The binder covers a largely nonpolar patch on TsaE, a bacterial protein of tRNA threonylcarbamoyladenosine biosynthesis. The patch runs from a proline-bearing loop across a strand to neighbouring helices, with acidic side chains around its rim. The binder, a 64-residue miniprotein, meets it with its N-terminus and its first and third helices.

Target sequence: MSEVTRFMTHGQEETIALASAVAQMLAPGDTVLLHGDLGAGKSVFARGLGRGLGVTGAMPSPTFVLLIPHEGRVPFYHYDLYRISDPDEFEQAGLDEFIGGDGVAAVEWPEMADLDVEPALTVTIERTDDDDAARVISIVNAGVKGYNPEALSRWRTEA

Starting binder: LYAFSAELVRNPEFFEAFLAEMQEEAERAPEALKEDYAELLEILEVIRSWHRSRRRRREEAGGR

This is the structural model for those sequences.
Amino acid sequence: MSEVTRFMTHGQEETIALASAVAQMLAPGDTVLLHGDLGAGKSVFARGLGRGLGVTGAMPSPTFVLLIPHEGRVPFYHYDLYRISDPDEFEQAGLDEFIGGDGVAAVEWPEMADLDVEPALTVTIERTDDDDAARVISIVNAGVKGYNPEALSRWRTEA
Amino acid sequence: LYAFSAELVRNPEFFEAFLAEMQEEAERAPEALKEDYAELLEILEVIRSWHRSRRRRREEAGGR
């Protein structure tokens, strides 16, 4: 188990900027697992990842279709598994085909499929009690070779 | 819809047929569903762009 690195952002634009910087560290085969309550900012983080990978077009929410592919400098697969009710559905529908392959995957609600993949960054986004715009973002690295939290130091909050 | 999600990405011919059907349904949709269809068509346009990008990449890799 790798160390936890923790960050703080204030507002959606800052969360997008942090996610874009993380995206610069990702390579084909890497996955980002996004945890957080409804409205915590998982989709904002995912859009930042897409922008950092060079996605320029619209990035609508994949909640109803589960998966939207995008073309950046590599393929970017944006999943939202909120509506999955049975982990076997994910595999039987063939949705796992695009993880670990030719691109980068970002998965919102990965717990709905009991998704446990490597290499992955596990990102947890939490609100704070005293600032509605603030988010605490914790990242655990499991085998993503390019992850360099020193390059994210301007958002770092606790060591 | 789950069974279609991976196929829309995997299979460009299936995708094009699905898109055409949804465009026709959107034209006939009751007012209460117009916004839902607009959202779906936006998503399908993203997938169409992705298919076009991959077709272009394959043609370039094939020496053209």

All structures here are computer models, and every effect on binding is predicted from them rather than measured.

## Mutant 1: I43W

The binder's Ile43, in the third helix, rests against the target's Pro60, Val65 and Ile68. With tryptophan in its place, the design is predicted to bind worse. No reliable bound structure emerges, but the indole ring may be too bulky for this site. The starting design remains the current lead.

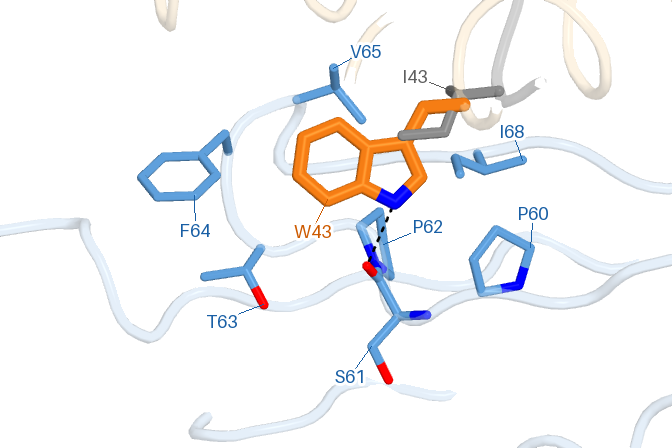
I43W near the target's Pro60, Val65 and Ile68, with the old side chain gray, the new one orange and target residues blue. Throughout, dashed lines are the polar contacts of just the one model drawn; some don't hold up in repeat predictions, and the text doesn't count them.

## Mutant 2: L1F+R10P+E42R

The binder's Leu1 touches the target's Phe64 and Val65, Arg10 forms a salt bridge with Glu97, and Glu42 lies on Pro60. Predicted binding is weaker, and the model cannot place the mutant with confidence. Proline cannot pair with Glu97 and may disturb the first helix, although either of the other substitutions could contribute.

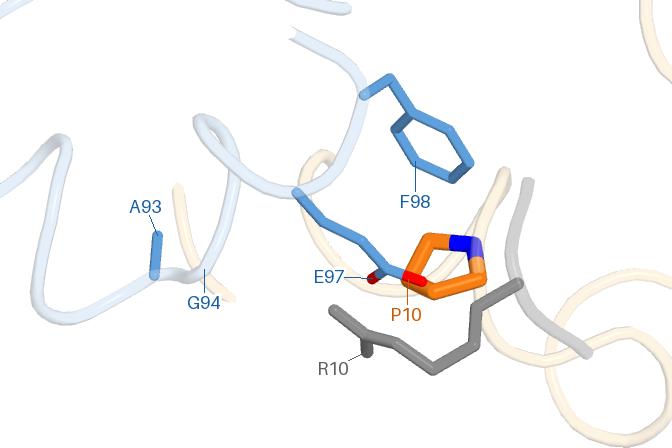
R10P near the target's Glu97 and Phe98.

## Mutant 3: Y2S+A6L+R57A

The binder's Tyr2 contacts the target's Leu66, Ala6 contacts Leu95, and Arg57 pairs with Glu71. Predicted binding is essentially unchanged. Ser2 hydrogen-bonds to the target's Glu89 and Leu6 spreads over Gly94, Leu95 and Phe98, while Ala57 gives up the salt bridge. Gains and losses may cancel, and the substitutions are not kept.

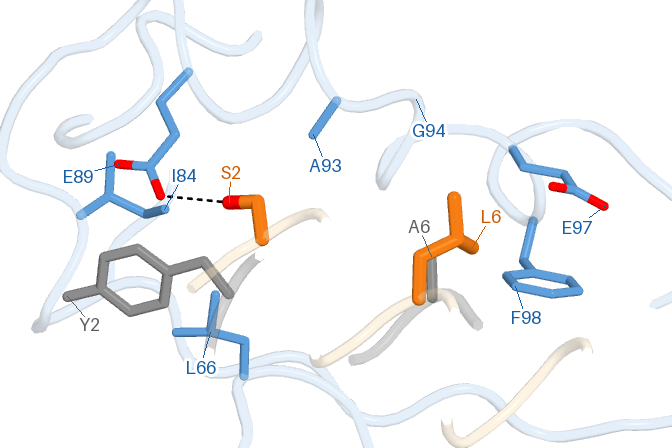
Y2S+A6L with the target's Leu66, Glu89, Gly94 and Phe98.

## Mutant 4: Y2F+F4N+R54Q

The binder's Tyr2 lies on the target's Leu66, Phe4 has no lasting contact, and Arg54 forms a salt bridge with Asp102. This mutant is more likely to bind, by the model, and becomes the current lead. Phe2 shifts onto the target's Val65, Asn4 stays clear of the interface, and Gln54 only grazes Glu71 and Pro75. A ring without a hydroxyl may suit the nonpolar loop, though no substitution can be credited alone. The Asp102 salt bridge appears dispensable.

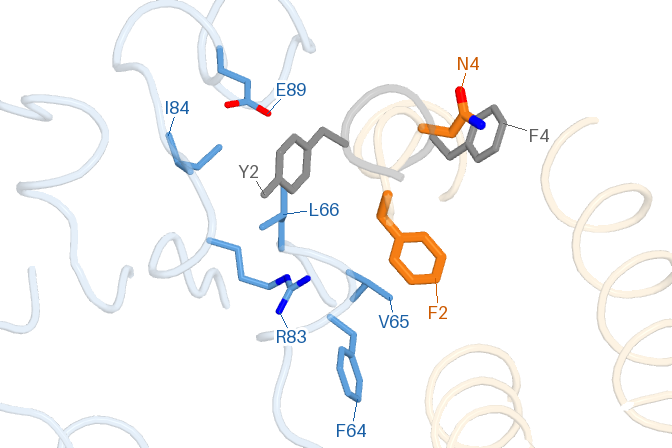
Y2F+F4N with the target's Phe64, Val65 and Leu66.

## Mutant 5: F2Y+A6F+V46Y

In the current lead, Phe2 touches the target's Val65, Ala6 sits against Gly94 and Leu95, and Val46 covers Ala58, Pro60 and Ile68. The mutant is predicted to bind much worse. Tyr2 returns to the target's Leu66, Phe6 reaches in among Leu67, Tyr79 and Phe90, and Tyr46 hydrogen-bonds to His70 but leaves Ala58. Despite these new contacts, large rings replacing small side chains may keep the helices from seating well.

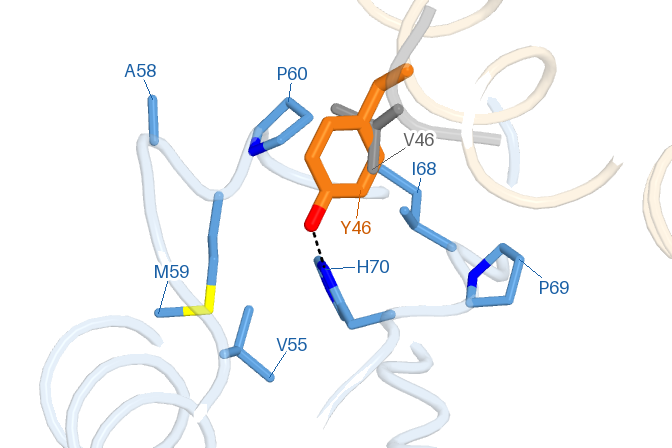
V46Y with the target's Ala58, Pro60, Ile68 and His70.

## Mutant 6: F2L+E42H+I47K

The binder's Phe2 rests on the target's Val65, Glu42 brushes Ala58 and Pro60, and Ile47 lies against Pro69. Predicted binding is far weaker, with no dependable model of the complex. A lysine charge beside the target's nonpolar Pro69 is one plausible cost, but the three effects cannot be separated.

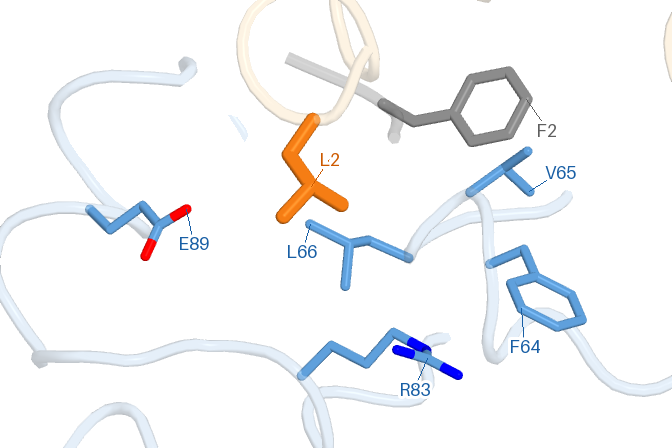
F2L near the target's Phe64, Val65 and Leu66.

## Mutant 7: R10W+E39Y+I43L

The binder's Arg10 pairs with the target's Glu97, Glu39 skims Phe64, and Ile43 contacts Pro60, Val65 and Ile68. By the model, the mutant is much less likely to bind. Trp10 trades the salt bridge for contact with the target's Phe98, Tyr39 meets Pro60, Phe64 and the Ser61 backbone, and Leu43 adds Pro62. Further along, the binder's Ile47 slips off Pro69, and Trp50 and Ser53 leave Glu71. The lost charge pair and an apparent shift of the third helix may outweigh the added packing.

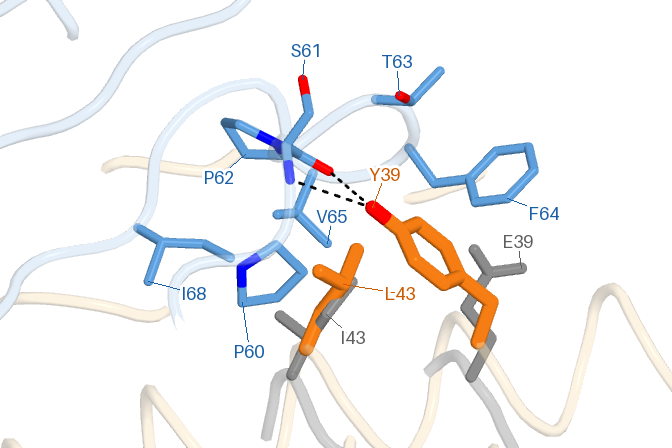
I43L+E39Y with the target's Pro60, Ser61, Phe64, Val65 and Ile68.

## Mutant 8: E42F+I47V+W50H

The binder's Glu42 lightly touches the target's Ala58 and Pro60, Ile47 meets Pro69, and Trp50 spans Pro69, His70, Glu71 and Tyr77. The design is predicted to bind far worse. Phe42 settles on the target's Ala58 and Pro60, Val47 keeps Pro69, and His50 hydrogen-bonds to Glu71 but loses His70. The smaller side chains at 47 and 50, one of them polar, may cover the strand less well.

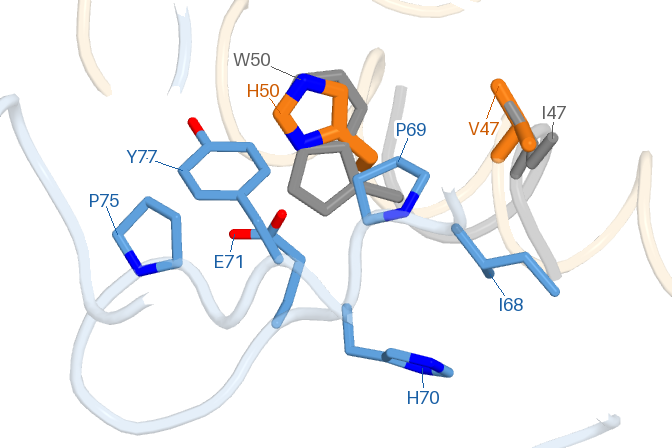
W50H+I47V with the target's Pro69, His70, Glu71 and Tyr77.

## Mutant 9: F2I+R10K+W50V

The binder's Phe2 contacts the target's Val65, Arg10 pairs with Glu97, and Trp50 lies along Pro69 to Glu71 and against Tyr77. Predicted binding is much weaker. Ile2 moves to the target's Leu66, Lys10 preserves the salt bridge, and Val50 keeps the Pro69 to Glu71 stretch but not Tyr77. So much survives that the contacts hardly explain the drop. Valine's small surface and modest helix propensity are possible factors.

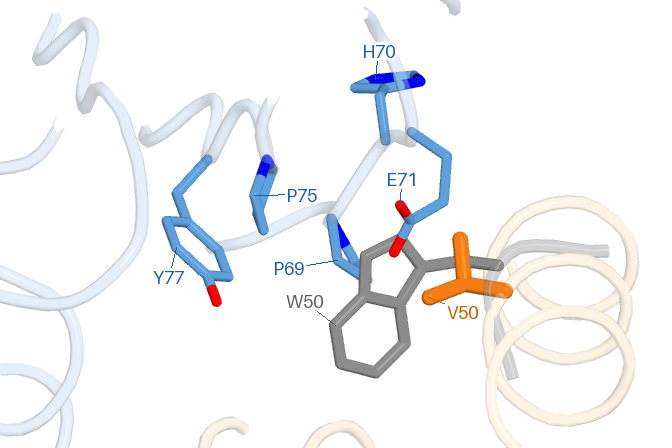
W50V with the target's Pro69, His70, Glu71 and Tyr77.

## Mutant 10: V9I+E42L+I43Y

The binder's Val9 nestles among the target's Leu67, Pro69 and Phe98, Glu42 grazes Ala58 and Pro60, and Ile43 meets Pro60, Val65 and Ile68. The mutant is far less likely to bind, by the model, and has no trustworthy docked structure. As with I43W, a ring at 43 may crowd the site, though the larger Ile9 or the new Leu42 could share the blame.

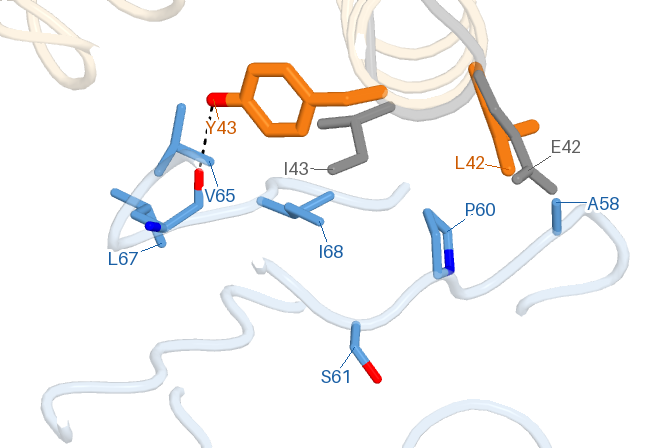
I43Y+E42L near the target's Ala58, Pro60, Val65 and Ile68.

## Mutant 11: I47P

The binder's Ile47 sits within the third helix, against the target's Pro69. With proline here, the design is predicted to bind much worse. Pro47 still touches Pro69, but the binder's Ile43 loses the target's Ile68 and Val46 gains His70. Proline lacks the amide hydrogen that a helix needs, so it probably distorts this stretch.

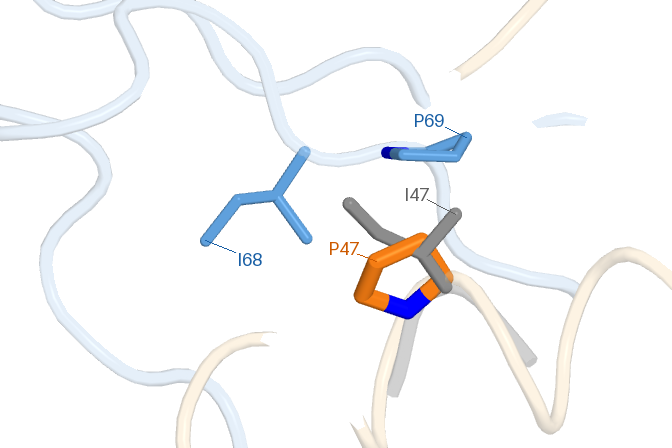
I47P with the target's Ile68 and Pro69.

## Mutant 12: W50F

The binder's Trp50 covers the target's Pro69, His70, Glu71 and Tyr77. With phenylalanine alone substituted, predicted binding is far stronger, and the mutant becomes the current lead. Phe50 keeps Pro69, His70 and Glu71 while releasing Tyr77, and the binder's distant Leu1 gains the target's Leu66. The smaller ring probably fits the strand more comfortably while still offering a flat nonpolar face. It also shows that losing Tyr77 need not be what hurt the Val50 mutant.

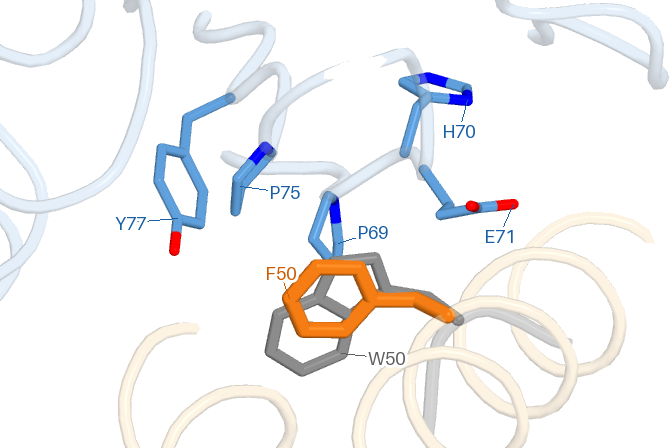
W50F with the target's Pro69, His70, Glu71 and Tyr77.

## Mutant 13: I47Q

The binder's Ile47 still lies against the target's Pro69. Glutamine in its place makes the design much less likely to bind, by the model. Gln47 retains that contact, while the binder's Leu1 loses the target's Leu66. Glutamine is well suited to helices, so the likely cost is a polar amide against a proline ring that offers it no hydrogen bond.

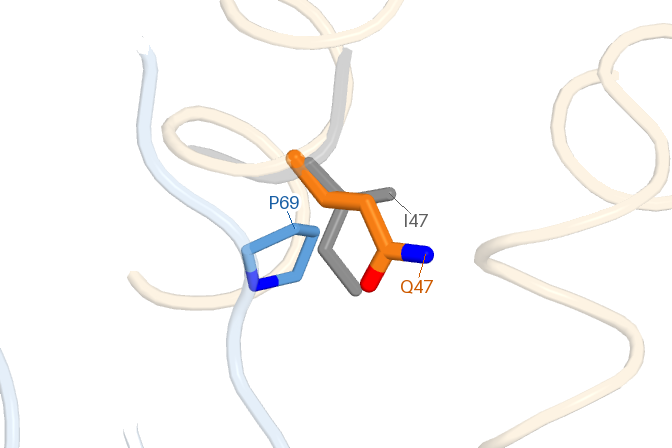
I47Q beside the target's Pro69.

## Mutant 14: F15A+E21Q+S53A

The binder's Phe15 and Glu21, in the second helix, have no persistent contact with the target, while Ser53 touches Glu71. The mutant is predicted to bind better and takes over as the current lead. Ala53 keeps the target's Glu71, the other two positions stay out of the interface, and the binder's Glu42 settles onto Pro60. The contacts explain little. Alanine may steady the third helix, or the remote substitutions may adjust the fold.

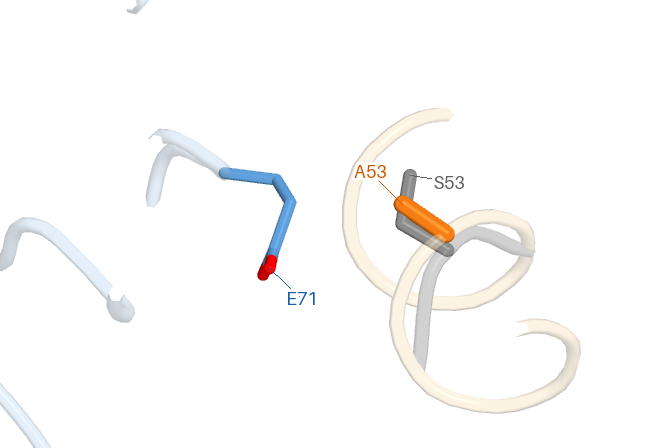
S53A beside the target's Glu71.

## Mutant 15: I47S+F50L+Q54A

The binder's Ile47 meets the target's Pro69, Phe50 covers Pro69 to Glu71, and Gln54 brushes Glu71, Pro75 and Asp102. Predicted binding is far weaker, and no convincing complex is found. Serine is polar, like the earlier glutamine at 47, and leucine removes the ring at 50. Together they may strip the strand of its nonpolar cover, though their separate effects, and that of Ala54, are unknown.

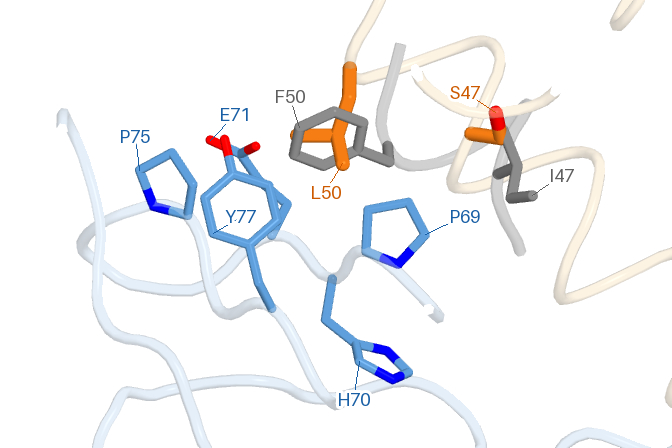
F50L+I47S near the target's Pro69, His70 and Glu71.

## Mutant 16: F50Y

The binder's Phe50 lies along the target's Pro69, His70 and Glu71. With tyrosine here, the design is predicted to bind about equally well. Tyr50 keeps Pro69 and His70 and hydrogen-bonds to the target's Tyr77, but leaves Glu71, and the binder's Arg57 loses a hydrogen bond to the Gly72 backbone. The hydroxyl seems to gain about as much as it costs, and the current lead keeps Phe50.

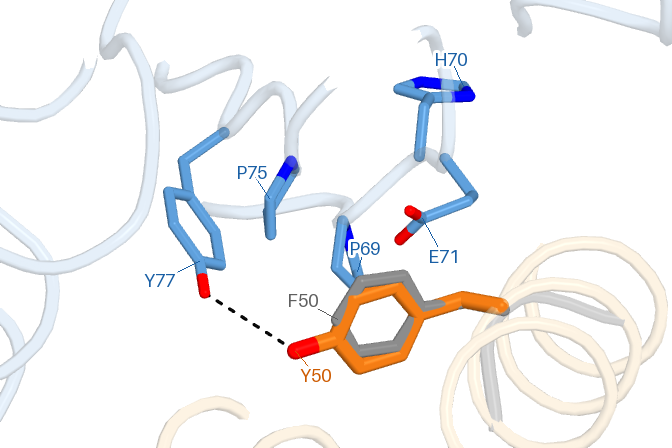
F50Y with the target's Pro69, His70, Glu71 and Tyr77.

## What the target wants from a binder

The best design is mutant 14, which carries Y2F+F4N+F15A+E21Q+W50F+S53A+R54Q. Its interface is modelled with confidence, and it is predicted to bind far better than the starting design.

Final binder: LFANSAELVRNPEFAEAFLAQMQEEAERAPEALKEDYAELLEILEVIRSFHRAQRRRREEAGGR

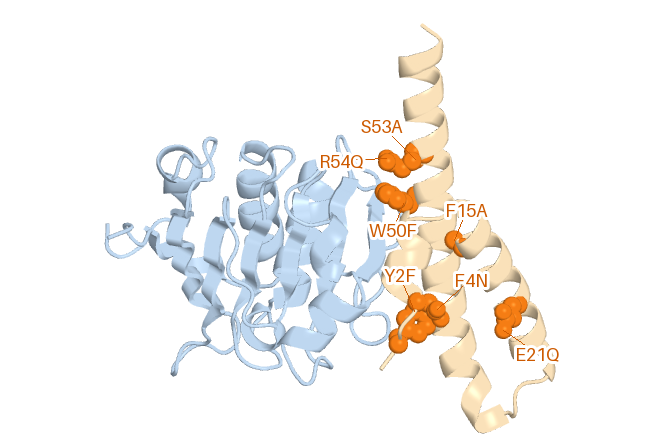
The whole final complex, with the target pale blue, the binder pale orange and side chains that differ from the start as orange spheres.

The predictions favor compact nonpolar side chains along the binder's third helix. Ile43 and Val46 cover the target's Pro60 and Ile68, and Ile47 covers Pro69. Position 50, over the target's Pro69 to Glu71, does best with a single six-membered ring: phenylalanine clearly surpasses tryptophan, and tyrosine does about as well as phenylalanine.

At the other end, the favored design sets Leu1 and Phe2 on the target's Phe64 to Leu66 loop, and Ser5 hydrogen-bonds to the Val65 backbone. The binder's Ala6 sits against the target's Gly94, and Val9 fits among Leu67, Pro69, Tyr77 and Phe98. At the rim, the binder's Arg10 and Arg57 pair with the target's Glu97 and Glu71. These positions are not tested singly, and Arg57 can be lost without net cost when other contacts are gained.

The predictions argue against a bulky ring at 43 and against proline or a polar side chain at 47. Less firmly, because they appear only in combinations, they disfavor rings at 6 and 46, loss of the positive charge at 10, and histidine or aliphatic residues at 50. On this surface, the models appear to reward close fit and intact helices more than added contacts.